# Reading changes in a minibinder against tubulin-specific chaperone A

The target is tubulin-specific chaperone A from Mesangiospermae.

Target sequence: MATVRNLKIKTSTCKRILKELHSYEKEVEREAAKTADMKEKGADPCDLKQQENVLAESRMMVPDCHKRLEASLADLKATLAELEEANEKEGPEFEDARSTIIEVEKLFQTTEA

Starting binder sequence: SDPGAAQLEGLSSEERYSKRMRGKAELTKIEEGLRARKSPEEMERLLAAAEKAVEPFPEIREMLKEIRAQVKALLQ

Structure prediction before any mutation:
């Protein structure tokens, strides 16, 4: 049964996964730049291999976050819709959920323009 | 050096990925427990398991801190 408490929890879940995604995206950017710099400077082959493993791990995390975020978004939207059907639709928890849905949906709609 | 980072030494990128995924699964269990209104005792067991699993991963440790605060607030 959908409750305002569950809406708040699911909103928090989406926000955390979104924050996690951005964190991994920044990590990939940093580790890729570090790897490129090491190659340019002729870094020790063992050090470069270790760094390439770190970068590869970071890159795996991004698709995982997208999958989890998509599922979390669907769950949040379903909970919000159920509460709105029951005429529960006002308050800070609802504003937070709607704002979060908008923000997350930007990530899945980048190709429409 | 960092005791959490020591757990990752010698692991392949795939092994590290799997370990991260296990840690994240523990966070999911906590959120499910909150929605299911599990007892404070059950929630503490879930938090402890998660803390152990996420120890090597600073970004996931930060997520766990936020979830722990949420659990504390909802169980008061």
């Amino acid at each position: 049964m959908a409750t305002v408490r569950n809406l708040k929890i699911k909103t928090s879940t989406c926000k955390r996964i979104l924050k996690e995604l951005h964190s991994y995206e920044k990590e990939v950017e940093r580790e890729a730049a570090k790897t490129a710099d090491m190659k340019e400077k002729g870094a020790d082959p063992c050090d470069l291999k270790q760094q390439e493993n770190v970068l590869a791990e970071s890159r795996m995390m991004v698709p995982d976050c997208h999958k989890r975020l998509e599922a979390s978004l669907a769950d949040l939207k379903a909970t919000l819709a159920e509460l709105e059907e029951a005429n529960e639709k006002e308050g800070p928890e609802f504003e937070d959920a709607r704002s979060t849905i908008i923000e997350v949906e930007k990530l899945f709609q980048t190709t429409e323009a | 050096s960092d005791p959490g980072a020591a757990q990752l030494e010698g692991l392949s990128s795939e092994e590290r990925y799997s370990k991260r995924m296990r840690g994240k699964a523990e966070l999911t269990k906590i959120e499910e427990g909150l929605r299911a209104r599990k007892s404070p005792e059950e929630m503490e067991r879930l938090l402890a398991a998660a803390e152990k699993a996420v120890e090597p991963f600073p970004e996931i440790r930060e997520m766990l801190k936020e979830i722990r605060a949420q659990v504390k607030a909802l169980l008061q």

All structures and binding outcomes here are computed predictions, not laboratory measurements.

## Arg35→Leu

Binder Arg35, on helix 2, rests against target Asn6 and Ile9. Does predicted binding go down after Arg35→Leu?

No, it goes up, by a wide margin. Leucine keeps those neighbors and also meets target Lys10. A nonpolar side chain probably suits Ile9 better, and it removes a positive charge from a stretch of the target that carries Arg5 and Lys10. This design becomes the incumbent, the best so far and the base for the next change.

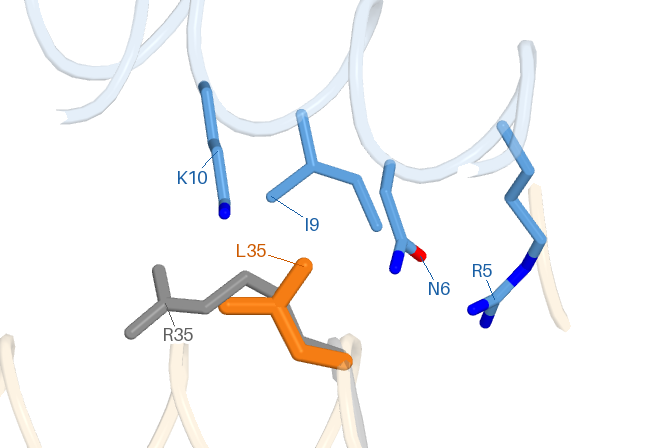
Arg35→Leu, with the old side chain gray, the new one orange, and target Arg5, Asn6, Ile9 and Lys10 blue. Throughout, dashed lines are the polar contacts of just the one model drawn; the text follows the consensus of the predictions, so the two can differ.

## Lys24→Arg

On helix 2, binder Lys24 forms salt bridges with target Glu20 and Asp64, hydrogen-bonds to target Tyr24 and lies near target Arg68. Is Lys24→Arg a good idea or a bad one for binding?

A good one: predicted affinity rises. Arginine keeps the Glu20 bridge and lies against Arg68 despite their like charges, but gives up Asp64 and Tyr24. These contacts do not readily explain the gain. Arg24 joins the incumbent.

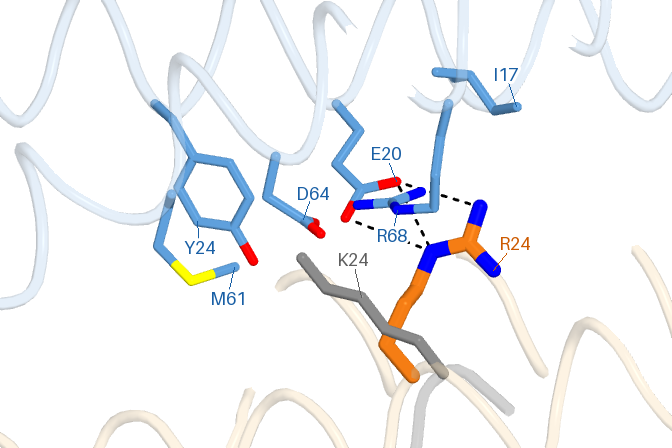
Lys24→Arg among target Glu20, Tyr24, Asp64 and Arg68.

## Arg24→Leu

Binder Arg24 now pairs with target Glu20 and touches target Arg68. Which direction does affinity move with Arg24→Leu?

Downward, in the prediction. Leucine only grazes the nearby target residues, and the binder's Ile67 and Gln70 lose contact with target Arg16, although binder Leu27 gains it. A short, neutral side chain probably cannot make up for the Glu20 salt bridge. The incumbent stands.

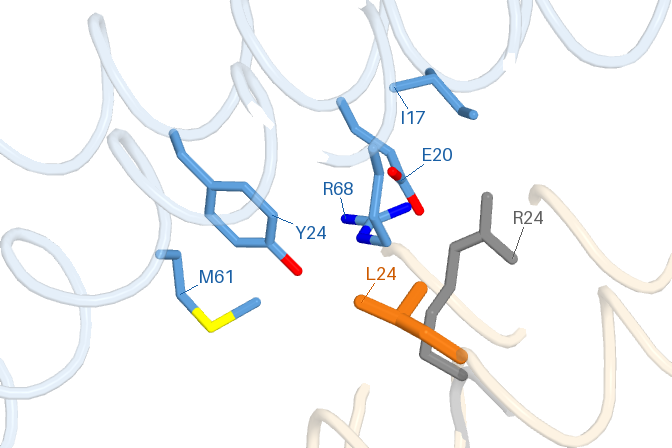
Arg24→Leu with target Glu20, Tyr24, Met61 and Arg68.

## Ser13→Asn

Consider Ser13→Asn, at a helix 2 position where the binder's serine sits against target Asn53. Does it raise, lower or preserve binding?

It lowers predicted binding. Asparagine stays against Asn53 and even adds a hydrogen bond to it, so the contacts leave the loss unexplained. In general, a new hydrogen bond need not repay the cost of taking polar groups out of water. Ser13 stays.

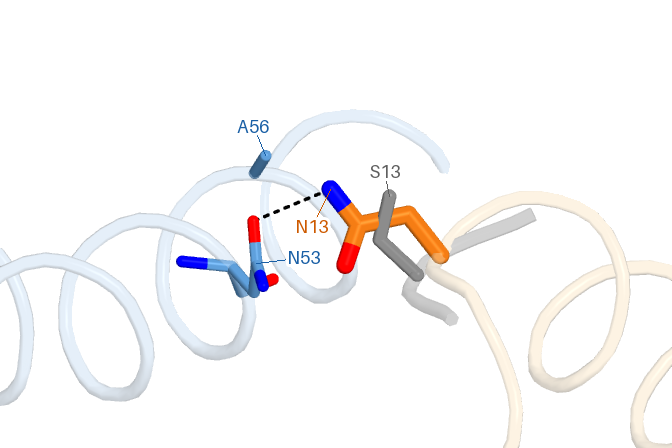
Ser13→Asn beside target Asn53 and Ala56.

## Glu31→Val

Binder Glu31, on helix 2, touches target Thr13 and forms a salt bridge with target Arg16. Does Glu31→Val affect how the binder holds the target?

It doesn't appear to: computed binding is about the same. Valine loses the bridge and merely brushes target Ile9, Thr13 and Arg16, which suggests that this ion pair brings little net benefit. The incumbent keeps Glu31.

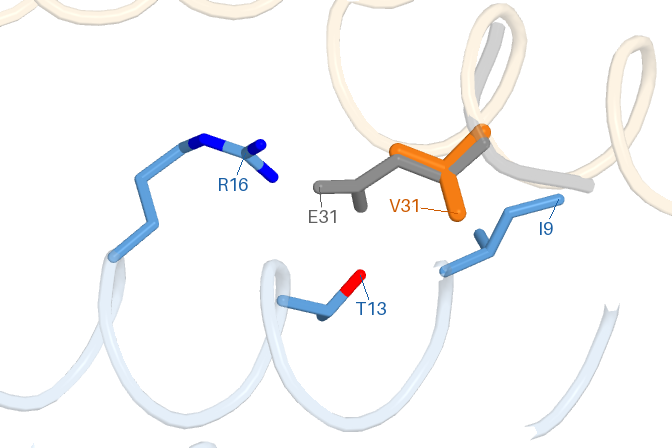
Glu31→Val with target Ile9, Thr13 and Arg16.

## Ile67→Thr + Leu74→Glu

On binder helix 4, Ile67 leans on target Arg16 and Leu74 on target Ile9. Is the interaction likely to be reinforced by Ile67→Thr + Leu74→Glu?

No, it is predicted to be undermined. Threonine scarcely reaches Arg16, while glutamate trades the Ile9 contact for a salt bridge with target Arg5. Lost nonpolar packing is a plausible cause, but neither change can be blamed alone. Neither is kept.

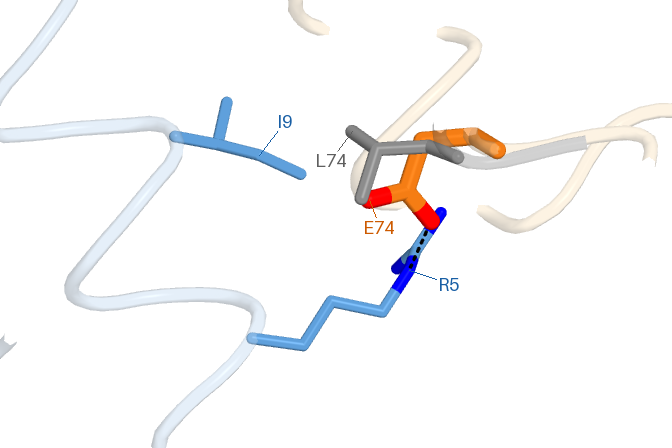
Leu74→Glu near target Arg5 and Ile9.

## Arg37→Tyr

Arg37, in a binder loop, lies against target Arg5, putting like charges close together. After Arg37→Tyr, does binding go down?

No, it is predicted to stay level. Tyrosine still touches Arg5 and carries no charge, so any repulsion it relieves is probably minor. The incumbent is unchanged.

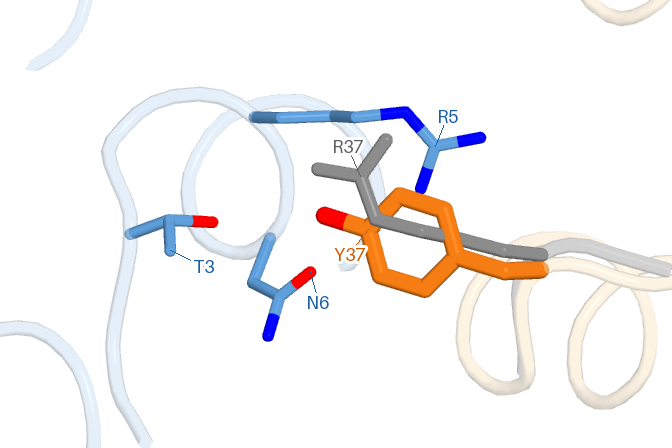
Arg37→Tyr with target Thr3, Arg5 and Asn6.

## Arg37→Glu

Arg37→Glu reverses the charge of the same binder residue next to target Arg5. Good idea or bad idea?

Neither, really, as modelled binding holds steady. Glutamate touches Arg5 without forming a salt bridge. Water may screen the charges at this loop, leaving their sign of little consequence. Arg37 remains.

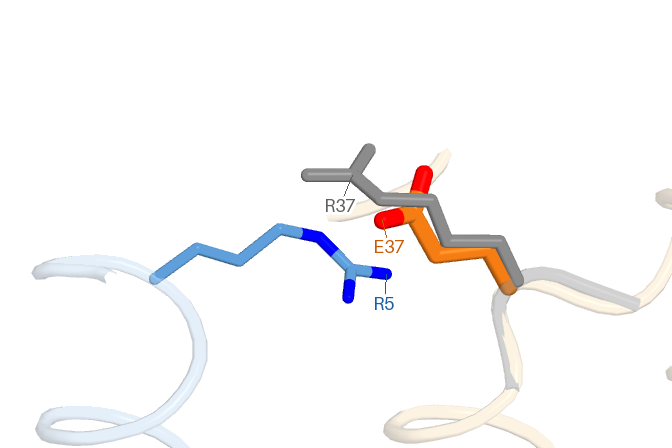
Arg37→Glu beside target Arg5.

## Ile67→Gln

Binder Ile67 offers a branched, nonpolar surface to target Arg16. Which way does affinity move with Ile67→Gln?

Predicted affinity moves down. Glutamine still meets Arg16, but that residue's salt bridge with binder Glu31 disappears. Since Glu31→Val loses the bridge without evident cost, the likelier explanation is that position 67 prefers a nonpolar side chain, which also fits the design containing Thr67. The incumbent keeps isoleucine.

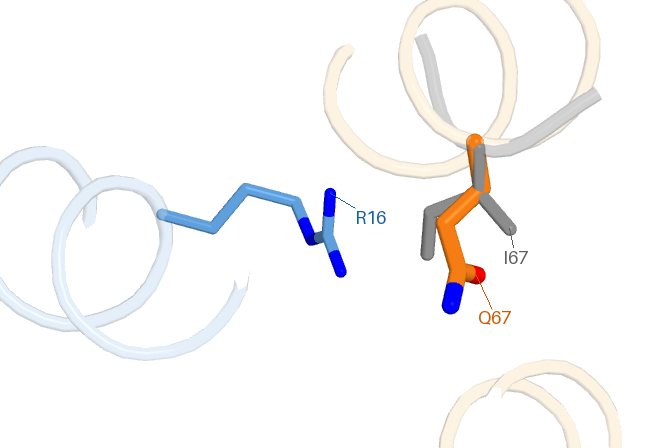
Ile67→Gln beside target Arg16.

## Ser13→Gln

Consider Ser13→Gln, which lengthens the binder side chain touching target Asn53. Is binding raised, lowered or preserved?

It is lowered in the model. Glutamine hydrogen-bonds to the backbone of Asn53 but loses serine's close fit against that residue. With both asparagine and glutamine faring worse, this position seems to favor a small side chain. Serine is retained.

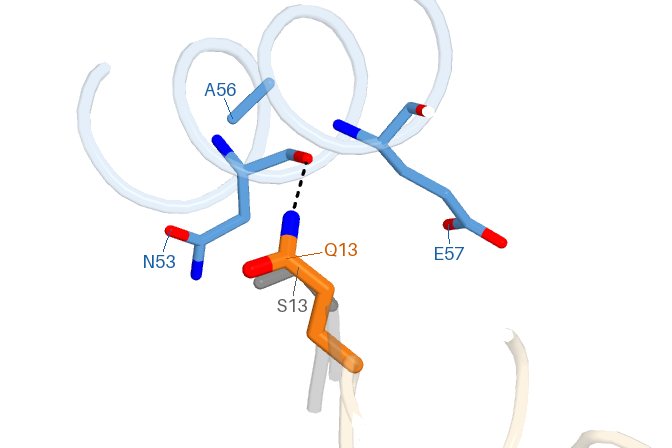
Ser13→Gln with target Asn53, Ala56 and Glu57.

## Arg24→Tyr + Arg37→Tyr

Binder Arg24 bridges to target Glu20 and touches target Arg68, while binder Arg37 meets target Arg5. Does Arg24→Tyr + Arg37→Tyr affect binding?

It seems to: predicted binding weakens. The new tyrosine at 24 contacts target Glu20, Met61 and Arg68 and hydrogen-bonds to the target's own Tyr24. Binder Tyr37 stays on Arg5, and binder Tyr17 gains a hydrogen bond to target Asp64. Because Arg37→Tyr alone is neutral, suspicion falls on position 24 and its lost salt bridge. Both arginines stay.

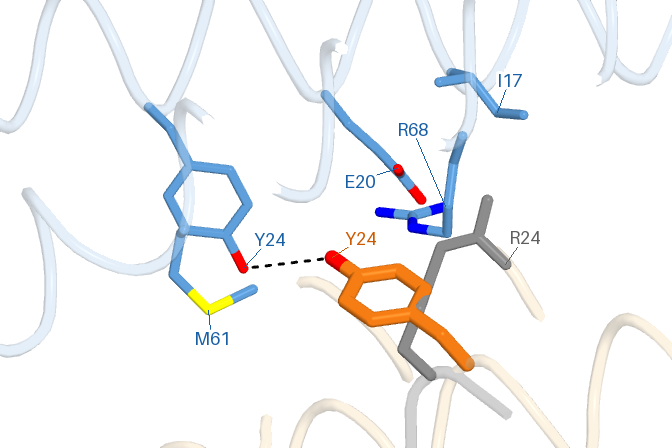
Arg24→Tyr among target Glu20, Tyr24, Met61 and Arg68.

## Tyr17→Lys

Binder Tyr17, on helix 2, lies across target Met60 and Met61. Is Tyr17→Lys likely to reinforce the interaction?

No, it is expected to undermine it severely. Lysine leaves the methionines for target Glu57, where there is also a backbone hydrogen bond. Binder Met21 loses target Asp64, though binder Arg20 gains a bridge to target Glu27. A charged residue is probably a poor cover for the nonpolar methionine patch. The incumbent holds.

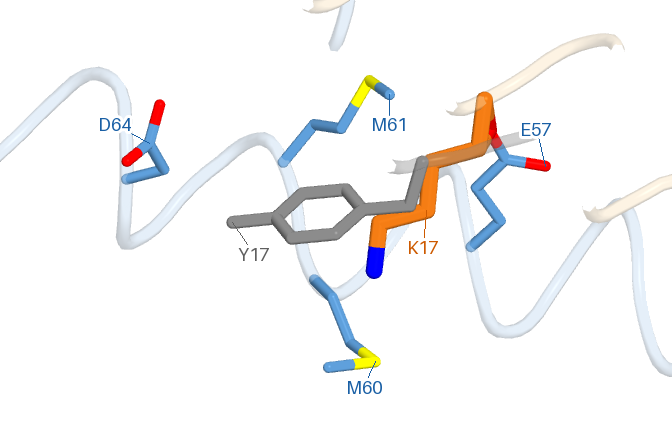
Tyr17→Lys with target Glu57, Met60, Met61 and Asp64.

## Tyr17→Thr

Tyr17→Thr replaces the binder's ring over target Met60 and Met61 with a small, uncharged side chain. Does binding fall?

No, computed binding stays level. Threonine keeps the Met60 contact, and binder Ser13 gains a hydrogen bond to target Glu57, which may compensate. The ring appears dispensable as long as some contact with the patch survives. Tyr17 remains in the incumbent.

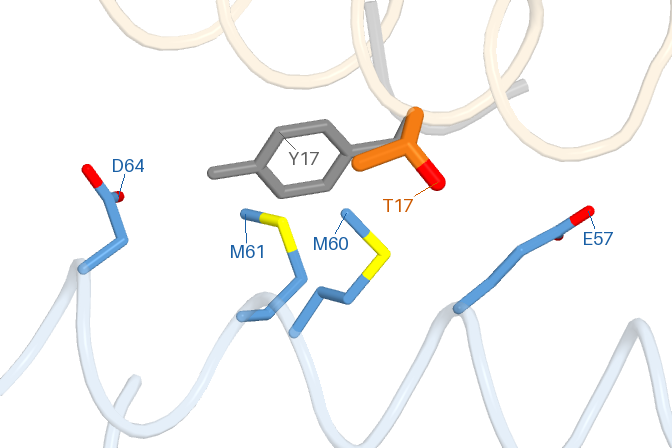
Tyr17→Thr with target Glu57, Met60, Met61 and Asp64.

## Arg20→Lys + Arg37→Met

Binder Arg20, on helix 2, forms a salt bridge with target Glu57 and touches target Met61; binder Arg37 adjoins target Arg5. Is Arg20→Lys + Arg37→Met a good idea or a bad one?

Neither, since predicted binding holds steady. Lysine reproduces arginine's contacts, presumably because it offers the same charge on a long stem. Methionine hardly meets Arg5, and binder Glu59 slips off target Tyr24. The pair is not carried forward.

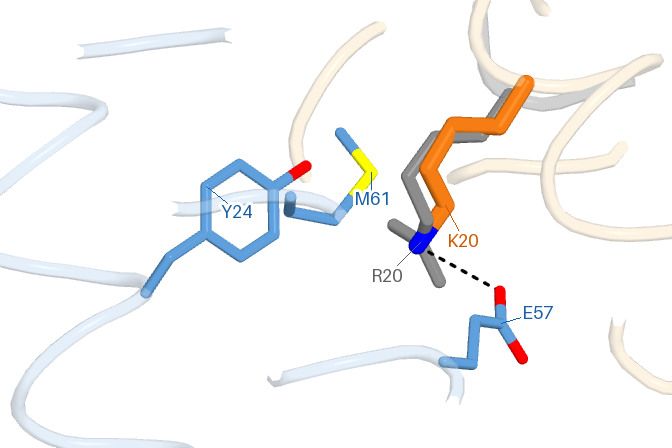
Arg20→Lys with target Tyr24, Glu57 and Met61.

## Glu51→Lys

Binder Glu51 sits on helix 3 and has no lasting contact with the target. In which direction does Glu51→Lys move affinity?

Nowhere; predicted affinity stays about where it is. Lysine finds no stable partner either, so the reversed charge is probably too far from the interface to matter. The incumbent is unchanged.

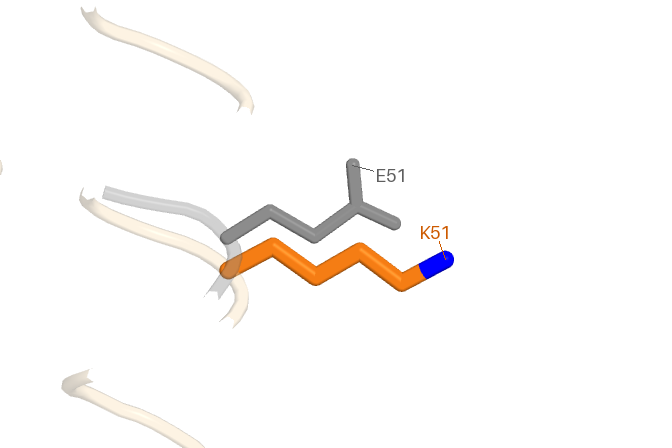
Glu51→Lys, with no target residue near enough to draw.

## Leu35→Trp + Glu66→Gln

Binder Leu35 nestles against target Asn6, Ile9 and Lys10, and binder Glu66, on helix 4, bridges to target Lys19. Does Leu35→Trp + Glu66→Gln raise, lower or preserve binding?

It lowers modelled binding. Tryptophan keeps Asn6 and Lys10 but loses Ile9, while glutamine only skims target Arg16 and Lys19. A poorly fitting ring, the missing salt bridge or both could be responsible. Neither change is adopted.

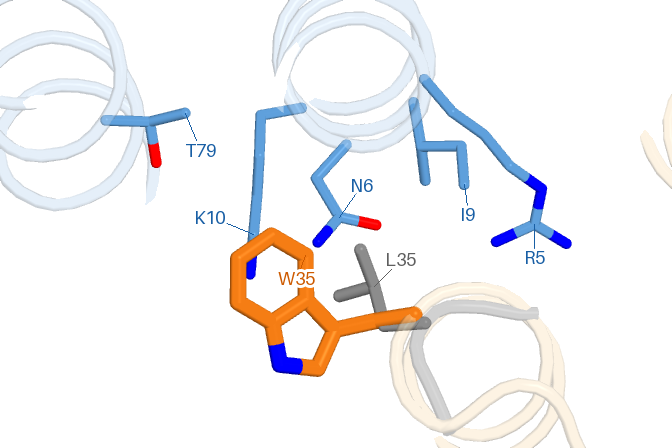
Leu35→Trp with target Arg5, Asn6, Ile9 and Lys10.

## Met21→Ile + Leu34→Met

On binder helix 2, Met21 touches target Met61 and Asp64, and Leu34 makes a backbone hydrogen bond to target Arg5. Does Met21→Ile + Leu34→Met affect binding?

It seems to: predicted binding improves. Isoleucine keeps Met61 and drops Asp64, while methionine keeps the backbone bond and reaches target Ile9. The binder's Leu11 and Arg16 also pick up target Asn53. Better matching of nonpolar surfaces may explain the gain, though the credit cannot be divided. Both changes enter the incumbent.

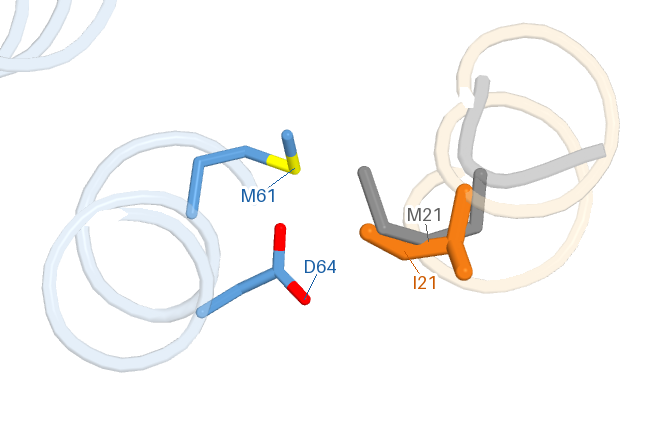
Met21→Ile beside target Met61 and Asp64.

## Arg20→Lys + Glu59→Asp

Binder Arg20 now touches target Tyr24 and Met61 and bridges to target Glu57. Binder Glu59, on helix 4, just grazes that tyrosine. Is Arg20→Lys + Glu59→Asp likely to reinforce the interaction?

No, it is predicted to be left much as it is. Lysine keeps arginine's partners, and both new residues hydrogen-bond to target Tyr24. However, aspartate sits near the like charge of target Glu27, and binder Leu11 loses its backbone bond to target Asn53, so gains and losses may cancel. The incumbent stands.

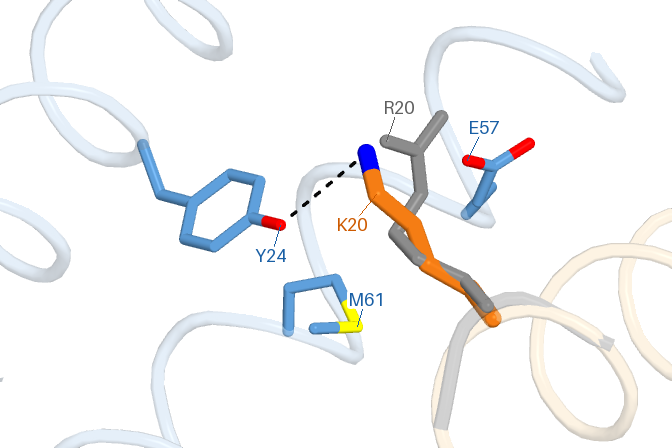
Arg20→Lys near target Tyr24, Glu57 and Met61.

## Glu31→Lys

Binder Glu31 still touches target Thr13 and pairs with target Arg16. Does binding go down after Glu31→Lys?

Yes, predicted binding drops sharply. No reliable bound arrangement emerges, so new contacts cannot be assigned. As valine is tolerated here, losing the salt bridge is unlikely to be the whole cause; a long, positive side chain facing Arg16 is the more probable trouble. Glu31 stays.

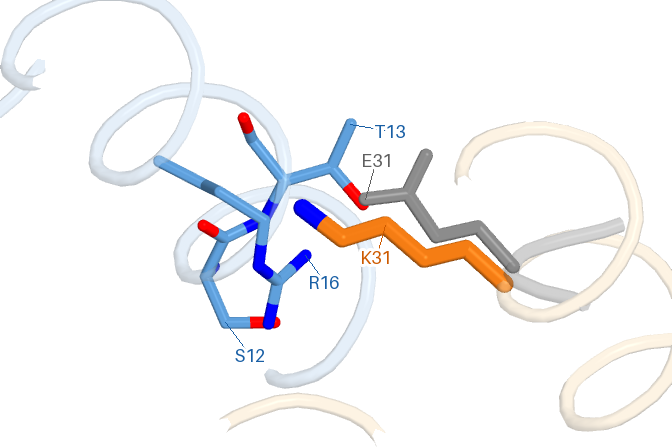
Glu31→Lys laid onto the earlier design's pose, with target Ser12, Thr13 and Arg16.

## Arg35→Leu + Lys24→Arg + Met21→Ile + Leu34→Met

The best design overall carries these four changes. Its predicted binding is far better than that of the starting binder, and its interface is modelled with confidence.

Final binder sequence: SDPGAAQLEGLSSEERYSKRIRGRAELTKIEEGMLARKSPEEMERLLAAAEKAVEPFPEIREMLKEIRAQVKALLQ

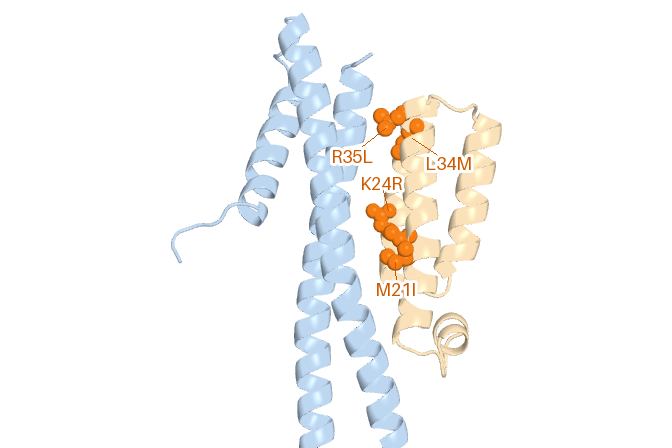
The final complex, with the target pale blue, the binder pale orange and the side chains that differ from the start as orange spheres.

## What the predictions favor against this target

Binder helix 2 carries most of the interface, supported by helix 4. Around target Ile9, the predictions favor medium-sized nonpolar side chains, most clearly leucine at binder position 35. Binder Met34 and Leu74 touch the same residue, and binder Ile21 meets target Met61, though each is tested only in a paired change. At binder position 67, facing target Arg16, isoleucine is favored over a polar residue.

Elsewhere on the binder, the predictions favor arginine at 24, opposite target Glu20, and a small serine at 13, against target Asn53. Position 17 accepts uncharged tyrosine or threonine beside target Met60, and position 20 appears to accept arginine or lysine opposite target Glu57. Positions 37 and 51 are indifferent to the changes tried.

The changes most worth avoiding are lysine at binder position 17 or 31, followed by larger amides at 13, leucine or tyrosine at 24, and glutamine at 67. An added hydrogen bond or salt bridge is not enough reason to keep a change, since several designs gain one and are still predicted to bind less well.